User: A glutamate on a target helix sits among tyrosines and an arginine from my antibody Fv. The target is the carrier domain of the Schizosaccharomyces pombe hydroxamate-type ferrichrome siderophore peptide synthetase.

Target: IHLNETEKILLEGFSKIICLPQDSVDISNNFFQLGMDSIRSIHLCSYLRNKGLNVSVSDILQHSSIEKLAHYLQYEK

Starting Fv: VH: QVQLVQSGAEVKKPGASVKVSCKASGYTFTKYYTHWVRQAPGQGLEWMGYISPYYDRTKYNEKFRGKATMTSDTSASTAYMELSSLRSDDTAVYYCARSTPLAYYFDYWGQGTTVTVSS VL: DIVMTQSPSTLSASVGDRVTITCKASQDILNDLAWYQQKPGKAPKLLISDADKLQSGVPSRFSGSGSGTEFTLTISSLQPDDFATYFCQQDFNEPLTFGQGTKLEIK

Expert: That is E67. Binder residues are marked HC (heavy chain) or LC (light chain), target residues are unmarked, and numbering is sequential along each chain. All structures and binding effects here are computed, not measured, and may be mistaken.

User: HC Y54, in CDR-H2, rests against H71 and Y75. Determine whether binding rises after HC Y54I.

Expert: Yes, predicted binding rises. Isoleucine keeps only the Y75 contact, so a compact hydrophobe may fit this helix better. This mutant becomes the parent sequence, on which mutations are made and judged.

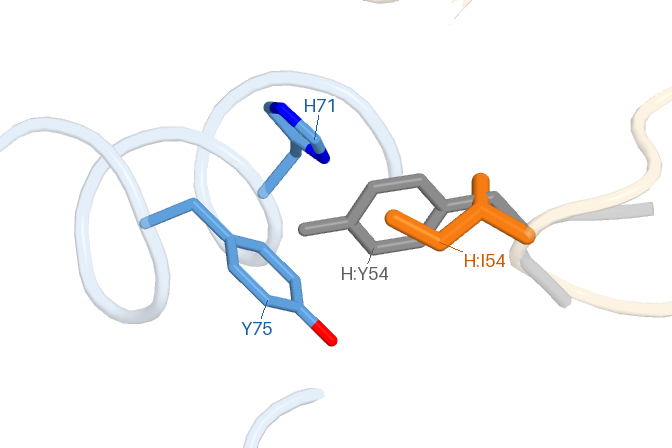
HC Y54I near H71 and Y75, with the old side chain gray, the new orange and target residues blue. The close-ups each come from a single predicted structure, whose polar contacts are dashed; the text goes by what most predictions agree on, which may be fewer bonds.

User: HC L102, in CDR-H3, nestles among K68, H71, Y72 and E76. How would HC L102D change engagement with the target?

Expert: It greatly weakens predicted engagement. No reliable pose emerges, probably because aspartate loses nonpolar contact and brings negative charge near E76.

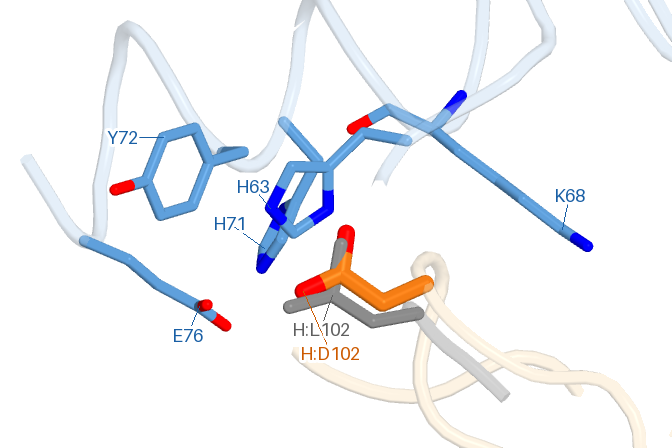
HC L102D with K68, H71, Y72 and E76.

User: Would ordering HC L102K, at the same spot, give me a better binder?

Expert: No, a far worse one is predicted, again without a dependable pose. With both charges disfavored, this patch seems to prefer a hydrophobe.

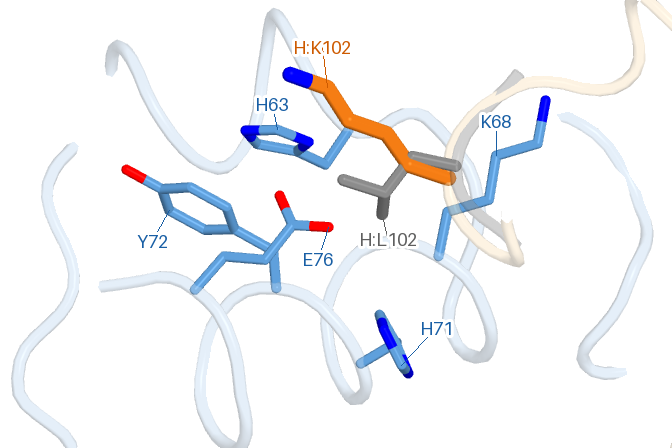
HC L102K with K68, H71, Y72 and E76.

User: HC P101 touches H71. I'm deciding whether to order HC P101H. Does it bind better or worse than the parent sequence?

Expert: Worse; predicted binding drops sharply. Its placement is uncertain, but histidine may crowd H71 or relax a loop shape that proline holds.

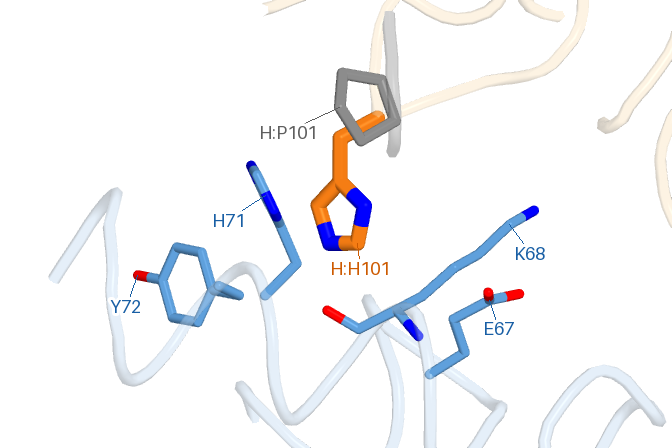
HC P101H overlaid on the parent pose, near E67, K68, H71 and Y72.

User: HC Y104 lies against K68. Would the HC Y104N mutant bind better or worse?

Expert: Neither; it is predicted to be about the same. Asparagine only grazes K68, and HC L102 loses its K68 contact too, suggesting that this packing matters little. The parent sequence keeps tyrosine.

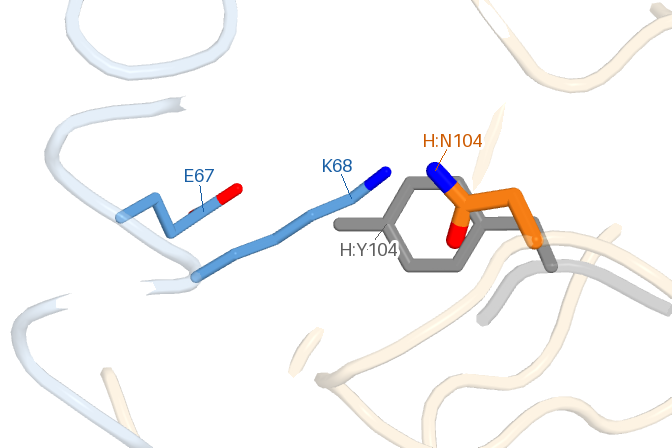
HC Y104N beside E67 and K68.

User: HC R57 forms salt bridges with E7 and E67 and hydrogen-bonds to the backbone of H2. Say whether HC R57Q hurts or helps.

Expert: It hurts predicted binding badly, leaving no trustworthy pose. Shorter, neutral glutamine presumably cannot replace a positive charge between the glutamates.

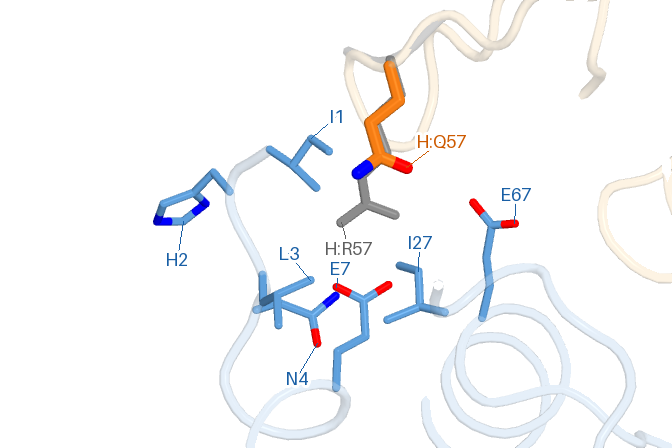
HC R57Q overlaid on the parent pose, near H2, E7 and E67.

User: HC Y50 hydrogen-bonds to E67. Determine whether binding rises after HC Y50N.

Expert: No, predicted binding falls steeply. The pose is unresolved, though asparagine is probably too short to reach E67 as the tyrosine hydroxyl does.

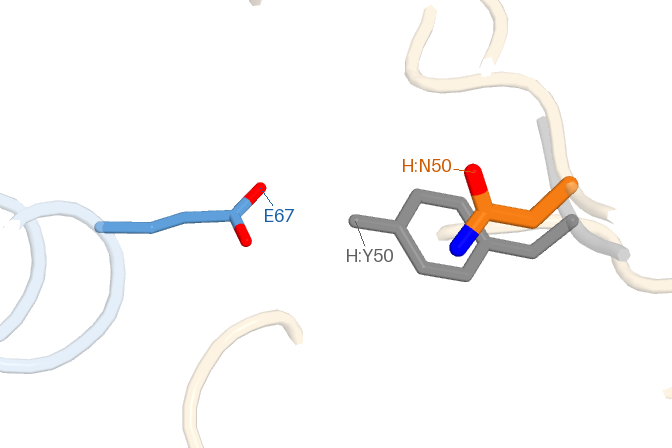
HC Y50N with E67.

User: LC E94, in CDR-L3, hydrogen-bonds to S28 and sits near E67. How would LC E94V change engagement?

Expert: It greatly strengthens modelled engagement. Valine rests on S28, HC Y104 gains a hydrogen bond to E67, and HC K59 loses its bond to S28. Nonpolar packing and relief of repulsion from E67 may both contribute. The mutation joins the parent sequence.

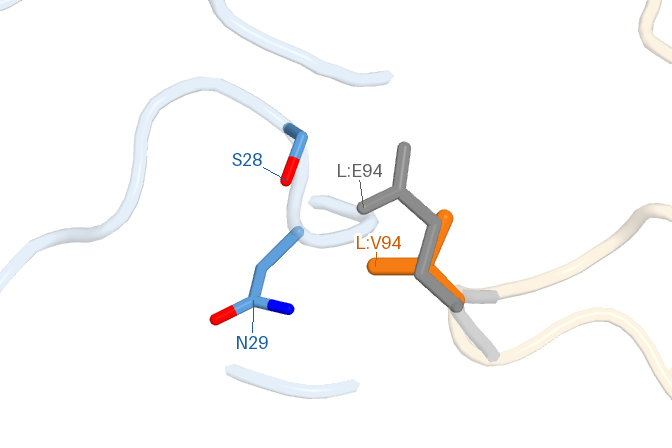
LC E94V beside S28 and N29.

User: HC S52 has no steady target contact, while HC Y55 hydrogen-bonds to H71 and leans on H71 and Y75. Would ordering HC S52N with HC Y55E give me a better binder?

Expert: Yes, a better binder is predicted. HC N52 hydrogen-bonds to E67, and HC E55 to N4 despite the like charge of nearby E7. HC Y50 adds an S28 bond and E67 packing, HC K59 settles against S28, and HC Y104 loses its E67 bond. The rearranged network may explain the gain, but this pair cannot divide the credit. Both enter the parent sequence.

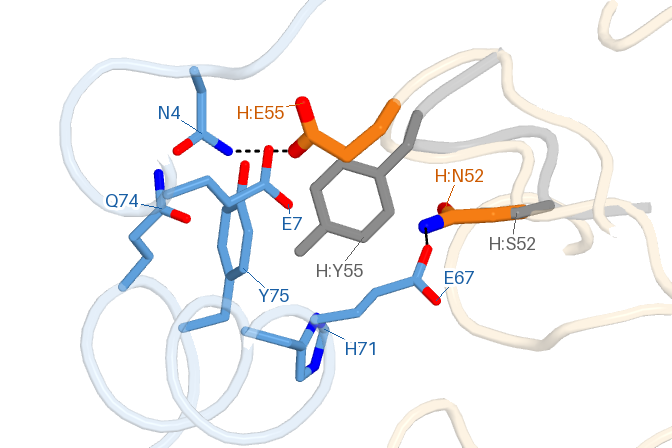
HC S52N and HC Y55E with N4, E7, E67, H71 and Y75.

User: HC K59 makes a salt bridge with D26 and touches S28. I'm considering ordering HC K59T. Does it bind better or worse?

Expert: Neither, predicted binding is about the same. Threonine hydrogen-bonds to S28 and HC E55 gains packing against N4, perhaps offsetting the lost salt bridge. Lysine stays.

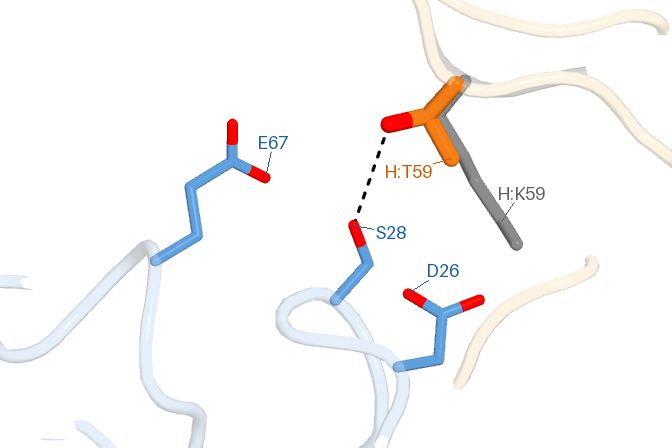
HC K59T with D26, S28 and E67.

User: HC N52 hydrogen-bonds to E67. Would the HC N52W mutant bind better or worse than the parent sequence?

Expert: Far worse, by prediction. Tryptophan reaches H71 and Y75 but gives up the E67 bond. HC Y50 loses its S28 bond and E67 packing, and HC I54 leaves Y75. The bulky ring seems to disrupt more than new contacts elsewhere repay.

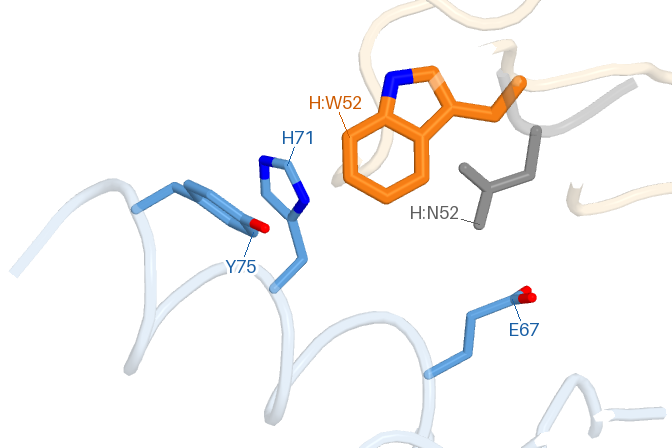
HC N52W with E67, H71 and Y75.

User: HC Y33 just brushes E67, while HC R57 contacts I1, H2, E7 and E67. Say whether HC Y33V with HC R57W hurts or helps.

Expert: The pair severely hurts expected binding and yields no convincing pose. Losing the arginine's salt bridges is a likely cause, given HC R57Q, though neither mutation is isolated here.

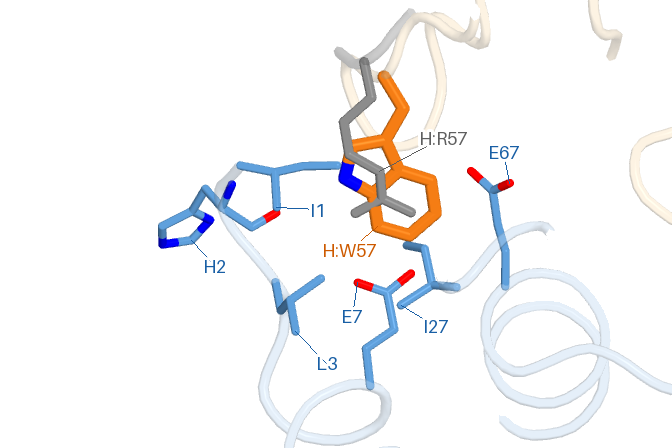
HC R57W overlaid on the parent pose, near I1, H2, E7 and E67.

User: LC V94 sits against S28. Determine whether binding rises after LC V94Q.

Expert: No, computed binding falls a long way. Glutamine hardly meets S28, HC Y50 and HC K59 lose their S28 contacts, and HC Y50 stops packing against E67. Since glutamine is neutral, valine's advantage probably involves its compact, nonpolar shape as well as any charge removal.

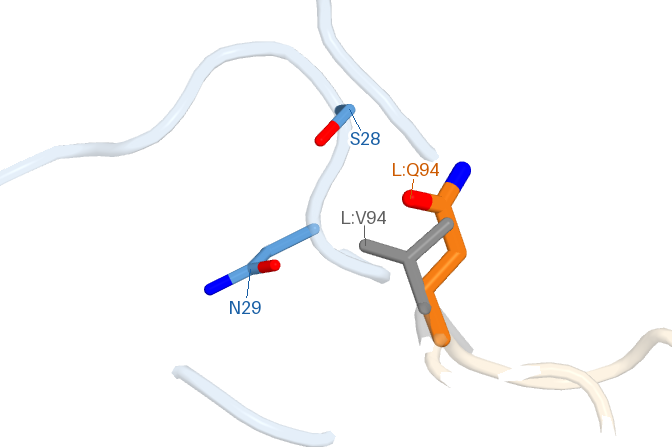
LC V94Q beside S28 and N29.

User: How would HC N52Q, lengthening the amide side chain that bonds to E67, change engagement?

Expert: It weakens predicted engagement. The bond survives and HC R57 picks up I27, but HC Y50 loses its E67 packing. The extra methylene may disturb a close fit.

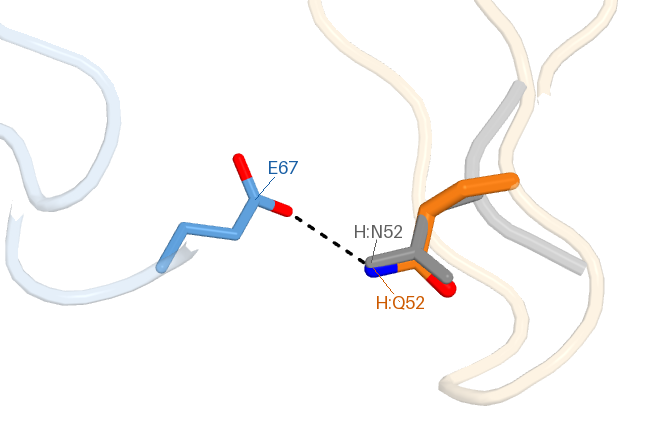
HC N52Q with E67.

User: LC N93 hydrogen-bonds to N29 and the N30 backbone, and lies against N30 and Q33. Would ordering LC N93D with HC N52S, at the position bonded to E67, give me a better binder?

Expert: No, a much worse one is expected. LC D93 keeps those contacts and adds a Q33 bond, but HC S52 makes no lasting contact, and HC E55 switches its bond from N4 to H71. The lost E67 bond may be responsible, although the added charge could also cost something.

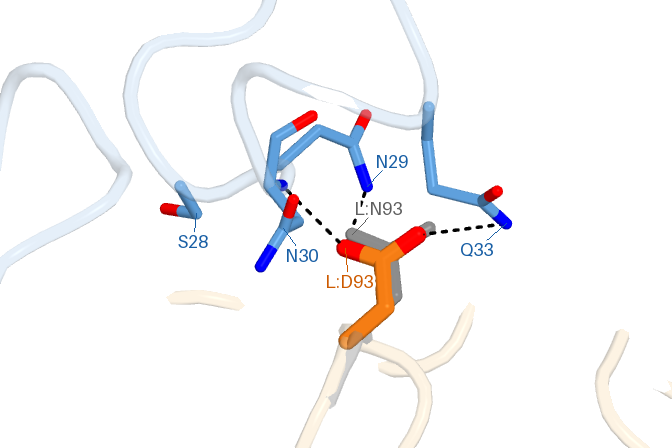
LC N93D with N29, N30 and Q33.

User: HC Y50 bonds to S28 and E67 and presses against E67, which HC N52 also bonds. I'm weighing HC Y50S with HC N52H. Does that mutant bind better or worse?

Expert: Worse; modelled binding drops greatly. Histidine still bonds to E67, but serine loses hold of the target, and new hydrogen bonds from HC E55, HC K59 and HC Y104 do not compensate. The missing tyrosine is a plausible cause, as with HC Y50N, but histidine may contribute.

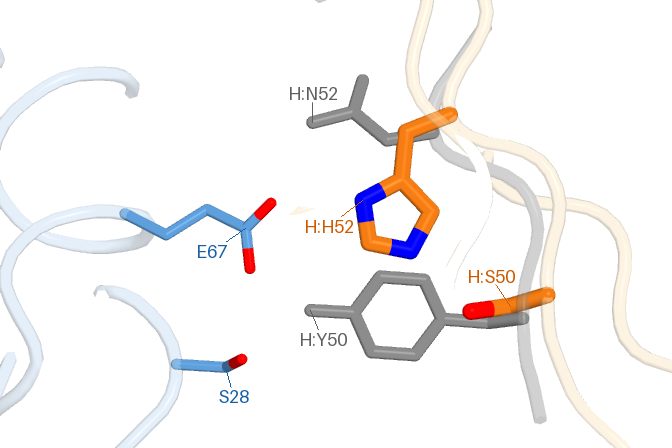
HC Y50S and HC N52H with S28 and E67.

User: Which design comes out best overall?

Expert: The one carrying HC S52N, HC Y54I, HC Y55E and LC E94V. It is predicted to bind far better than the start, with a confidently modelled interface.

Its sequence: VH: QVQLVQSGAEVKKPGASVKVSCKASGYTFTKYYTHWVRQAPGQGLEWMGYINPIEDRTKYNEKFRGKATMTSDTSASTAYMELSSLRSDDTAVYYCARSTPLAYYFDYWGQGTTVTVSS VL: DIVMTQSPSTLSASVGDRVTITCKASQDILNDLAWYQQKPGKAPKLLISDADKLQSGVPSRFSGSGSGTEFTLTISSLQPDDFATYFCQQDFNVPLTFGQGTKLEIK

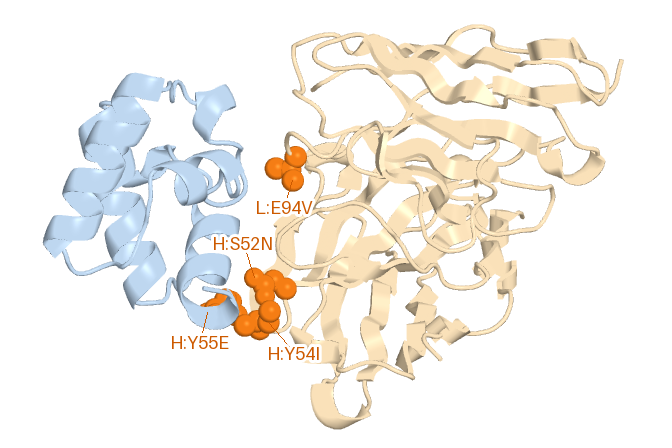
The final complex, with the target pale blue, the binder pale orange and side chains that differ from the start as orange spheres.

User: What does this target want from a binder?

Expert: The predictions favor surrounding E67 with hydrogen-bond donors of suitable reach: HC Y50, HC N52 and the positively charged HC R57, which also pairs with E7. Around them, they favor nonpolar side chains: HC I54 on Y75, HC P101 on H71, HC L102 by H71 and Y72, and LC V94 on S28. HC E55 reaches N4, though its separate value is unknown, while HC K59 and HC Y104 each tolerate the smaller polar replacement tried.

They disfavor charge at HC 102, histidine at HC 101, longer or bulkier side chains at HC 52, glutamate or glutamine at LC 94, and giving up HC Y50 or HC R57.